# Side-chain replacements in a minibinder for N5-carboxyaminoimidazole ribonucleotide mutase

The target is N5-carboxyaminoimidazole ribonucleotide mutase.

Target sequence: MHTHQHPAVGIIMGSKSDLPIMEDAIKILKELGVNIEVSIVSAHRTPERMFDYAQNAASRGIKVIIAGAGGAAHLPGMVASITHLPVIGVPVKSSNSIDGWDSILSILQMPNGIPVATVALNAAKNAGLLAAQILATSNEQLAQNILNFKKELKEKIEHTAEEVENMKF

Starting binder sequence: GMTTEEQLEFLIKAYEEAKKYGIDIDIYYDAKKDLWYVRLISLPGEPTYVLNEENYDRFLEVLKANQ

Predicted complex (target, then binder):
Amino acid sequence: MHTHQHPAVGIIMGSKSDLPIMEDAIKILKELGVNIEVSIVSAHRTPERMFDYAQNAASRGIKVIIAGAGGAAHLPGMVASITHLPVIGVPVKSSNSIDGWDSILSILQMPNGIPVATVALNAAKNAGLLAAQILATSNEQLAQNILNFKKELKEKIEHTAEEVENMKF
Amino acid sequence: GMTTEEQLEFLIKAYEEAKKYGIDIDIYYDAKKDLWYVRLISLPGEPTYVLNEENYDRFLEVLKANQ
Repeated sequence: MHTHQHPAVGIIMGSKSDLPIMEDAIKILKELGVNIEVSIVSAHRTPERMFDYAQNAASRGIKVIIAGAGGAAHLPGMVASITHLPVIGVPVKSSNSIDGWDSILSILQMPNGIPVATVALNAAKNAGLLAAQILATSNEQLAQNILNFKKELKEKIEHTAEEVENMKF
Repeated sequence: GMTTEEQLEFLIKAYEEAKKYGIDIDIYYDAKKDLWYVRLISLPGEPTYVLNEENYDRFLEVLKANQ
């Protein structure tokens, strides 16, 4: 008998063409040791699937949803209007977008009462980190993993600064 | 073992193949086991496979049989 895993973060996107951008969220969450679910959920082409996903994600153990979309990027806002879970929106510079501005504004400009925590254009890694931070408020090991990530980032920058200071011009 | 980048290429292939057969899938990562799974959510019983090179041909066979 296979027991179902309890994904902690659900990563959704409207098209498989968004996956090369959204994989940065997948990579960082995997690095941090987080259970992940990855799904293609189109707000416009599969609205019943989108509604069902948003309604039932919490019952599967999901604590945070990351939603990527480009152009008329309605997926994050529509999911946020249905679920009680926090939704992090990743605007994607897709082939059908206007240099990503429509993606950004479609996600960012949600009305009061229906928030979407929006990261920069194509910034799926930061969406993954933010999801991990939300989980880490109640997960001590994950909090430590995030602190270690930040320490490694700091050490990398300090090493680079020392190299530049030691360069001869 | 597969690198993370090779694993992500495998995820893309799985989505592309499932779409060809009109089958909806979810892919999930179990951090404790360090394994990826594909779940065929539009099929009865939502059959689930470890997504790797060993099981990929079986995954394709199930897709083809249920298109």

All the structures and binding effects described here are computed predictions, and none has been measured.

1. Q: Is binding to the target enhanced by the Y15F mutant? A: Yes, predicted binding is greatly enhanced. In the binder's first helix, Y15 rests against target I40. Without the hydroxyl, F15 lies along target strand residues V38, S39 and I40. Binder D24 also gains contact with target R49, and binder D26 with target E37. A plain aromatic ring probably suits this largely nonpolar patch better than one with a polar tip. Y15F is carried forward into the parent sequence, the best design so far, on which each new mutant is built.

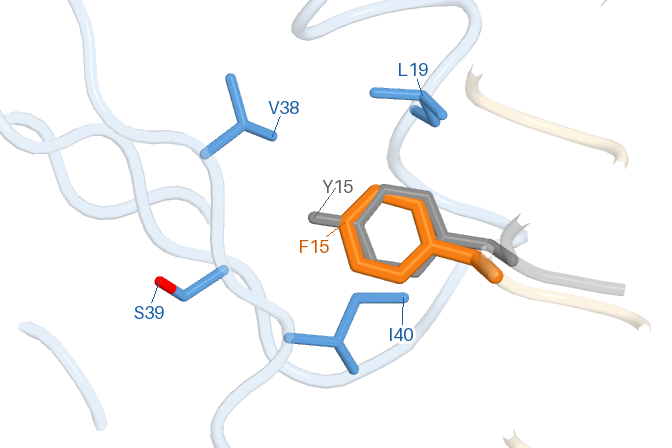
Y15F, with the old side chain in gray, the new one in orange, and target L19, V38, S39 and I40 in blue. In every panel, a dashed line is a polar contact in that particular model; the description keeps to bonds found in a majority of the models.

2. Q: Does D26R raise binding? A: It does, in the prediction. On the binder's first strand, D26 hydrogen-bonds to target S39 and forms a salt bridge with target R49, but sits near the negative charge of target E37. R26 gives up those bonds and lies against target E37 and R60, despite the latter's positive charge. Binder Y28 gains a hydrogen bond to target E37, while binder R39 loses both its salt bridge to that residue and its proximity to target R60. Relief of charge repulsion may outweigh the lost bonds. D26R joins the parent sequence.

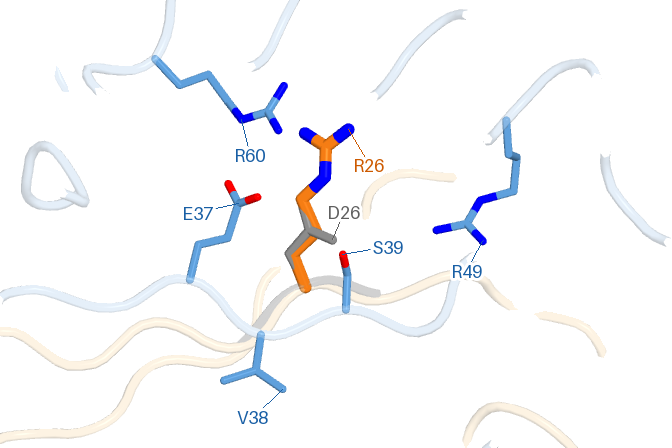
D26R with target E37, V38, S39, R49 and R60.

3. Q: Does the R39A mutant hold on to the target more tightly? A: Seemingly not; its modelled grip stays similar. R39, on the binder's second strand, now only grazes target T3, and alanine makes no lasting contact. Binder Y28, D30 and K33 pick up contacts near the target's N-terminus, with no net benefit. The arginine appears dispensable in this setting, and the parent sequence stays as it is.

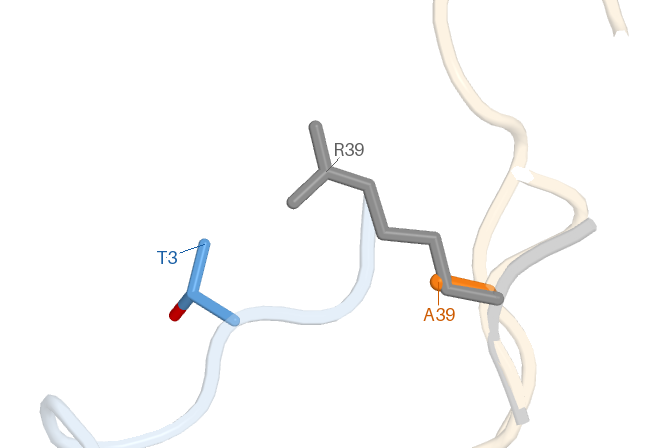
R39A beside target T3.

4. Q: Is the E9D mutant better, worse or a tie? A: A predicted tie. Position 9 is in the binder's first helix, and neither glutamate nor the shorter aspartate keeps in touch with the target. Shortening a side chain that has no partner, while keeping its charge, plausibly leaves the interface undisturbed. E9 stays.

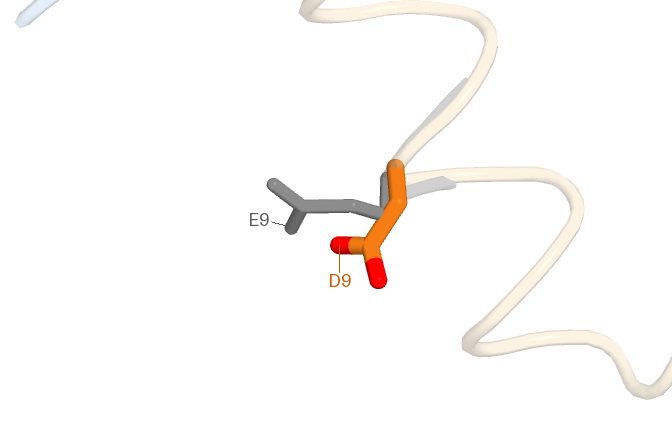
E9D, with no target residue close enough to be drawn.

5. Q: Consider F15Y. Does it raise, lower or preserve binding? A: It sharply lowers predicted binding. In the parent sequence, F15 nestles against target L19, V38, S39 and I40. The restored tyrosine still meets target S39 and I40 and hydrogen-bonds to the V38 backbone, but loses the packing against L19 and V38. Binder R26 also slips off target E37. The new bond probably cannot repay the cost of placing a hydroxyl in a nonpolar patch, which agrees with the first mutant. F15 is kept.

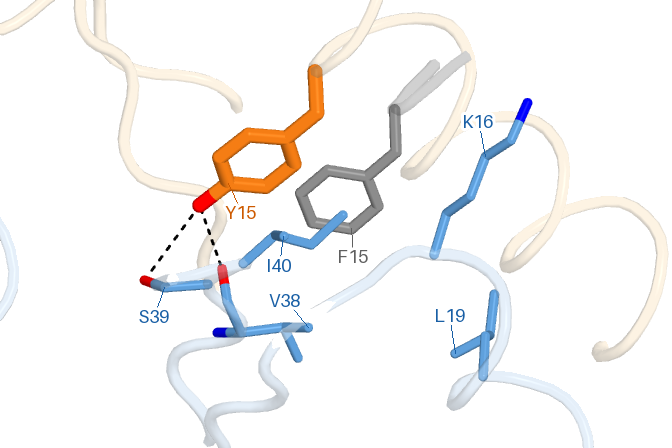
F15Y among target K16, L19, V38, S39 and I40.

6. Q: Is binding enhanced by the Q7W mutant? A: No, computed binding is essentially unaltered. Q7, in the binder's first helix, only brushes target K30, whereas tryptophan spreads over target I26, K27 and K30. However, binder T4 loses its hydrogen bond to target K30, binder E5 its salt bridge to target K27, and binder L8 its contact with target I26. The large ring seems to gain about what it costs its neighbors, and it is not adopted.

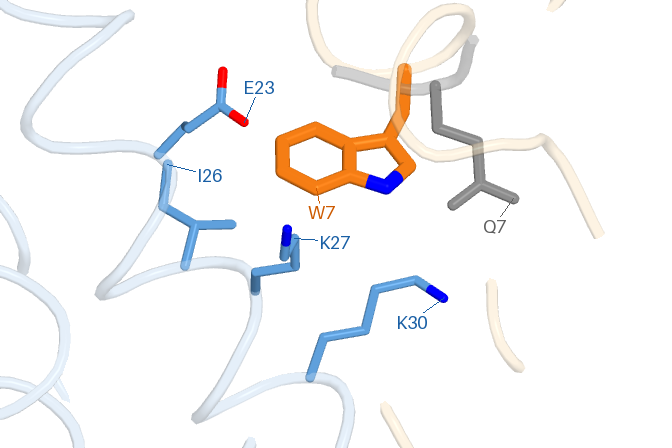
Q7W with target E23, I26, K27 and K30.

7. Q: Does Y28F raise binding? A: It doesn't; predicted binding is flat. On the binder's first strand, Y28 touches target P7 and E37 and hydrogen-bonds to the latter. Phenylalanine lacks the hydroxyl and instead meets target Q5, H6, P7 and N35, while binder R26 gains a salt bridge with target D52. The two arrangements appear to be worth about the same, so Y28 remains.

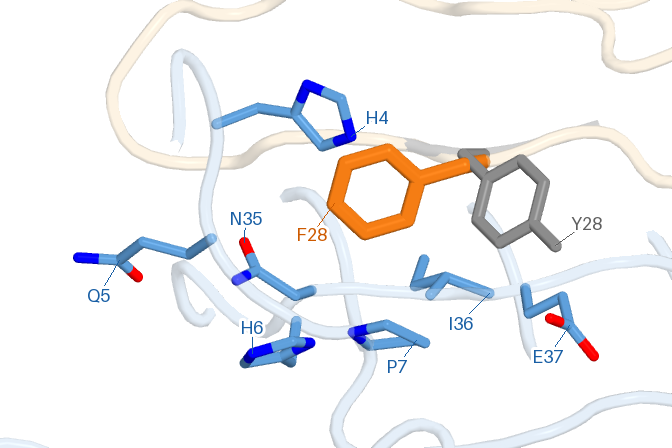
Y28F near target Q5, H6, P7, N35 and E37.

8. Q: Does the A31P mutant hold the target more tightly? A: Seemingly not; the computed grip is much the same. A31, in a binder loop, sits against target G33 and V34 and makes a backbone hydrogen bond to target N35. Proline, which has no backbone NH to donate, touches the same residues without that bond. Extra packing may offset the loss. The parent sequence keeps A31.

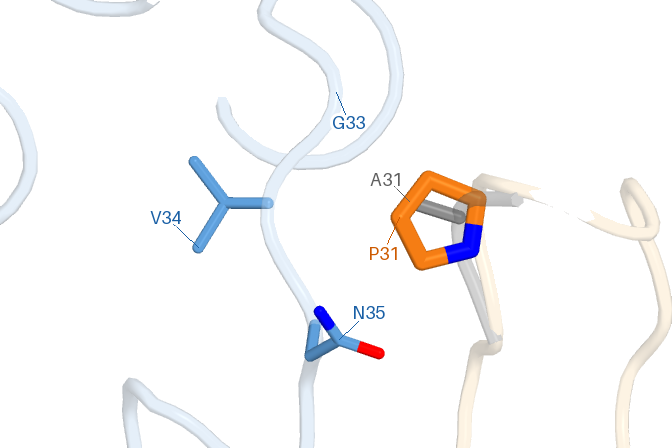
A31P beside target G33, V34 and N35.

9. Q: Which tag fits Y29E: better, worse or tie? A: Worse, by a large predicted margin. Y29, on the binder's first strand, lies against target K30 and I36, and its backbone hydrogen-bonds to that of I36. Glutamate keeps the backbone bond and adds a salt bridge to target K30, but loses the packing against I36. Binder T4 also loses its hydrogen bond to target K30, and binder L8 and A31 shed contacts. A charge pair seems a poor substitute for the ring's nonpolar surface. Y29 stays.

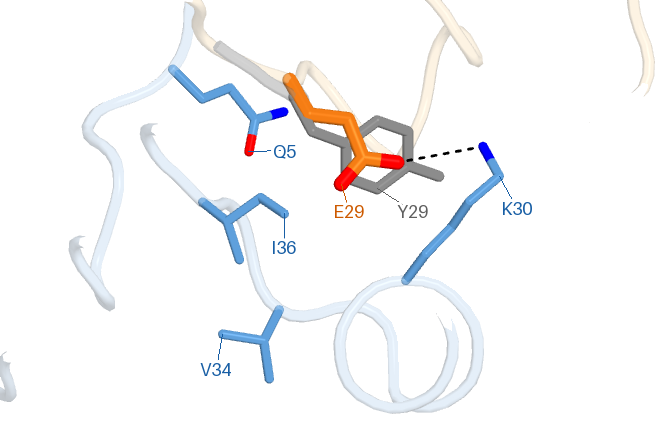
Y29E with target Q5, K30, V34 and I36.

10. Q: Consider D30Q. Does it raise, lower or preserve binding? A: It preserves it, as modelled. D30, on the binder's first strand, touches target Q5. Glutamine keeps that contact and adds a hydrogen bond to the same residue's backbone. A bond to this loop near the target's N-terminus may be worth little because water can satisfy the same groups. The replacement is not carried forward.

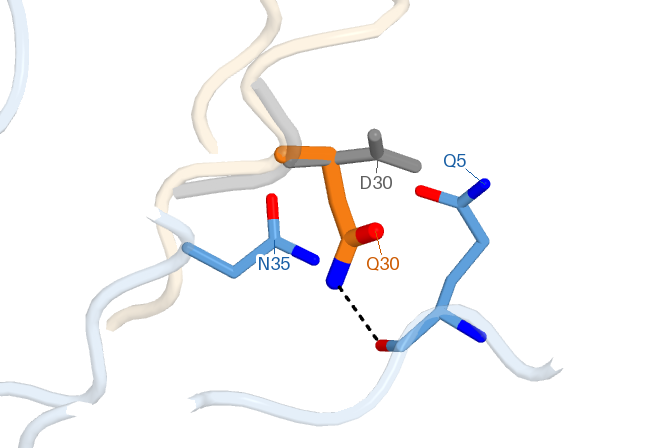
D30Q next to target Q5 and N35.

11. Q: Is binding enhanced by the Y29W mutant? A: No, predicted binding is diminished. Tryptophan retains tyrosine's contacts with target K30 and I36 and also reaches target G33 and V34. Meanwhile, binder A31 loses contact with target V34, and binder Q7 replaces T4 in hydrogen-bonding to target K30. The larger ring may crowd its neighbors, though it costs less than glutamate does, which suggests that both ring character and size matter here. Y29 is retained.

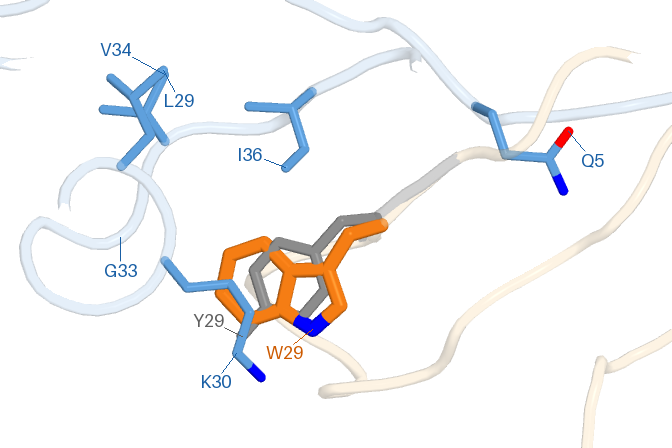
Y29W among target K30, G33, V34 and I36.

12. Q: Does I12R raise binding? A: It does, according to the prediction. I12, in the binder's first helix, leans on target L19. Arginine keeps that contact and adds a salt bridge to target E23, although binder E5 loses its bridge to target K27 and binder L8 its contact with target I26. Arginine probably fits because its hydrocarbon stem can cover the leucine while its charged tip reaches the glutamate. I12R enters the parent sequence.

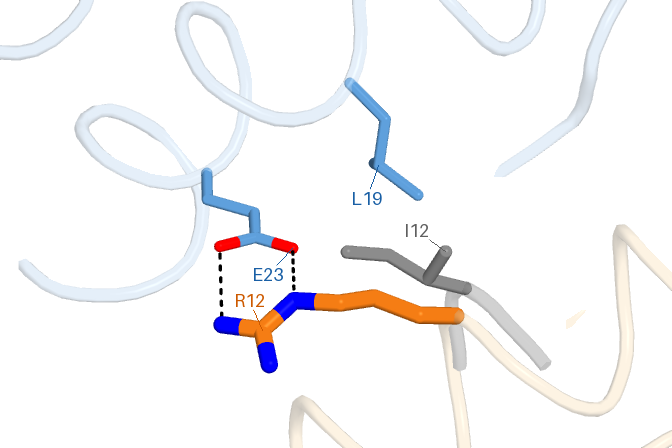
I12R with target L19 and E23.

13. Q: Does the D30N mutant cling to the target more tightly? A: Seemingly not; its predicted hold is similar. In the current parent sequence, D30 only skims target N35, while the neutral asparagine settles against target Q5. As with glutamine, removing the charge at this strand position appears to matter little. D30 stays.

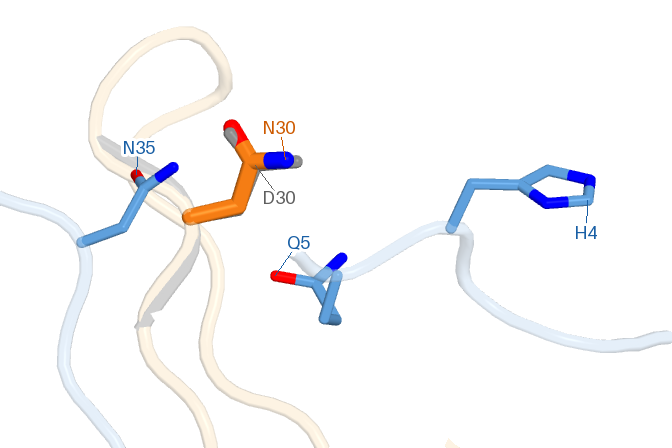
D30N near target H4, Q5 and N35.

14. Q: Does K32E come out better, worse or tied? A: Tied, in computed binding. This binder loop residue makes only glancing contact with target N35, whether it is lysine or glutamate. Tolerance of a full charge reversal suggests that the side chain contributes little to the interface. The parent sequence is unchanged.

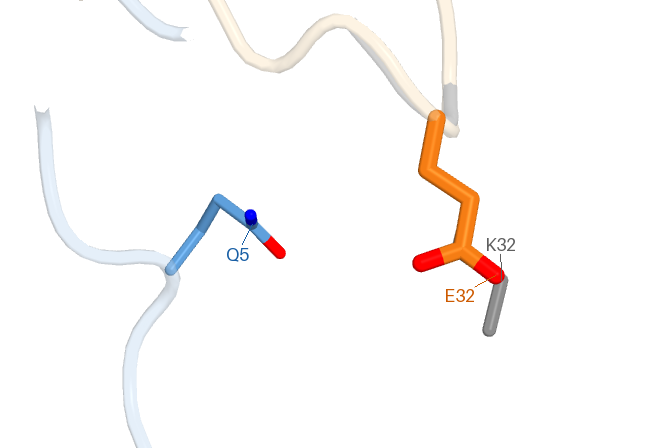
K32E shown with target Q5.

15. Q: Consider L11Y. Does it raise, lower or preserve binding? A: It lowers predicted binding. L11, in the binder's first helix, just reaches target I26. Tyrosine presses against target L19, E23 and I26 and hydrogen-bonds to E23. Binder E5 regains its bridge to target K27, but packing is lost between binder L8 and target E23, binder R12 and target L19, and binder R26 and target R60. The ring may be taking space that its neighbors use better. L11 remains.

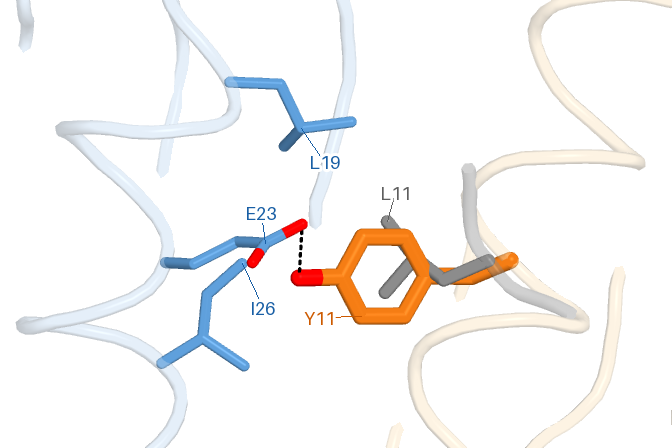
L11Y beside target L19, E23 and I26.

16. Q: Is binding enhanced by the E16Y mutant? A: No, it is predicted to be essentially unaltered. E16, in the binder's first helix, lies against target K16 and forms a salt bridge with it, whereas tyrosine hardly meets that lysine. The contacts do not explain why this loss goes unpenalized. The parent sequence keeps E16.

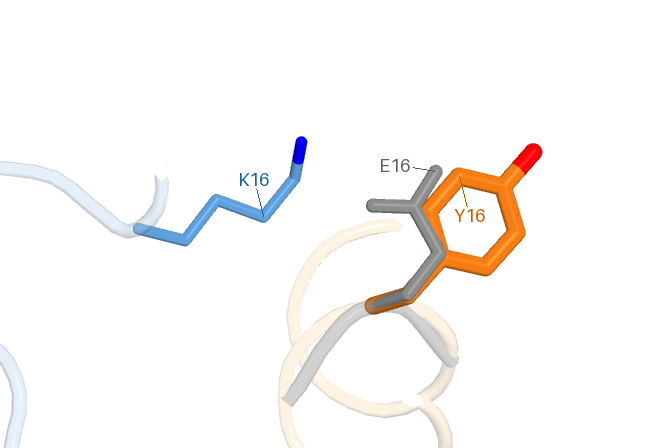
E16Y with target K16.

17. Q: Does D30L raise binding? A: It doesn't; modelled binding is flat. Leucine trades aspartate's faint contact with target N35 for packing against target Q5. Acidic, amide and nonpolar side chains all fare alike at this strand position, which suggests it is peripheral to the interface. Leucine is not adopted.

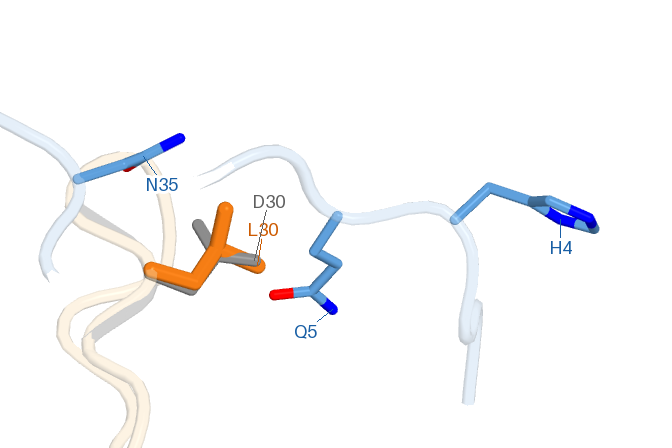
D30L alongside target H4, Q5 and N35.

18. Q: Does the K33N mutant hold on to the target more tightly? A: Seemingly not; its expected grip stays similar. Neither lysine nor asparagine at this binder loop position makes a persistent contact with the target, so there is probably little to gain or lose. K33 stays.

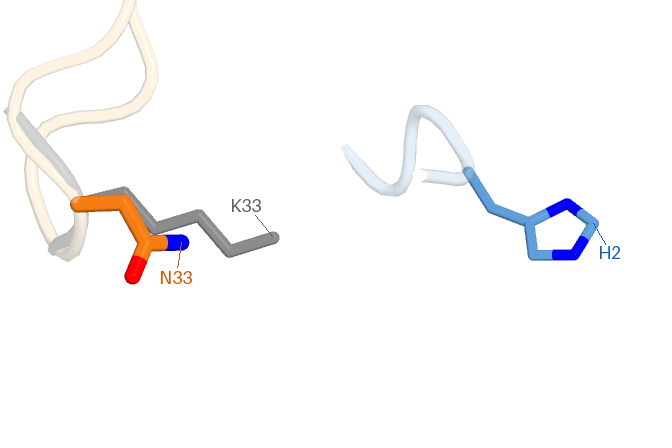
K33N shown with target H2.

The best design overall carries I12R/Y15F/D26R. It is predicted to bind far better than the starting sequence, and its interface is modelled with confidence.

Final binder sequence: GMTTEEQLEFLRKAFEEAKKYGIDIRIYYDAKKDLWYVRLISLPGEPTYVLNEENYDRFLEVLKANQ

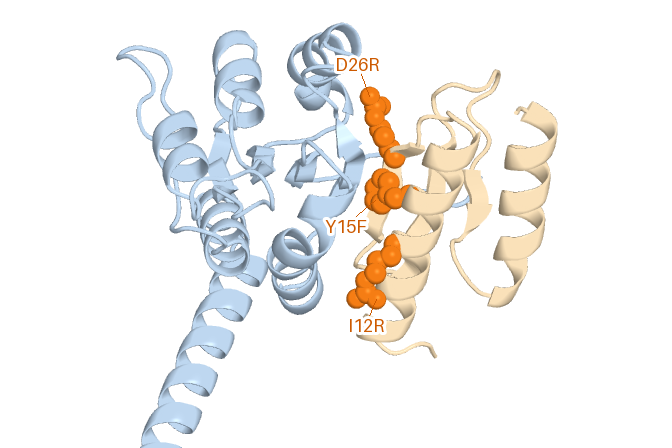
The whole final complex, with the target in pale blue, the binder in pale orange, and the side chains that differ from the start as orange spheres.

So what does this target want from a binder? The predictions favor a strand that pairs with the target's own, through backbone hydrogen bonds from binder I27 to target V38 and from binder Y29 to target I36, supported by well-fitted aromatic rings. Binder position 15 strongly favors phenylalanine over tyrosine against target V38, S39 and I40. Binder position 29 favors tyrosine against target K30 and I36, with tryptophan worse and glutamate far worse.

Around those rings, the predictions favor arginine at binder position 12, where it spans target L19 and E23, and arginine over aspartate at binder position 26, beside target E37. In the final model, binder L8 and W36 also rest on the target helix, binder T4 and D34 engage target K30, and binder D24 pairs with target R49, though no replacement tests these positions.

The changes to avoid, by these predictions, are a hydroxyl on the ring at binder position 15, an acid at 26 or 29, and a bulkier ring at 29 or a tyrosine at 11. The replacements tried at binder positions 7, 9, 16, 28, 30 to 33 and 39 make little difference. An added hydrogen bond or salt bridge does not by itself improve predicted binding, and it has to be weighed against the packing it displaces.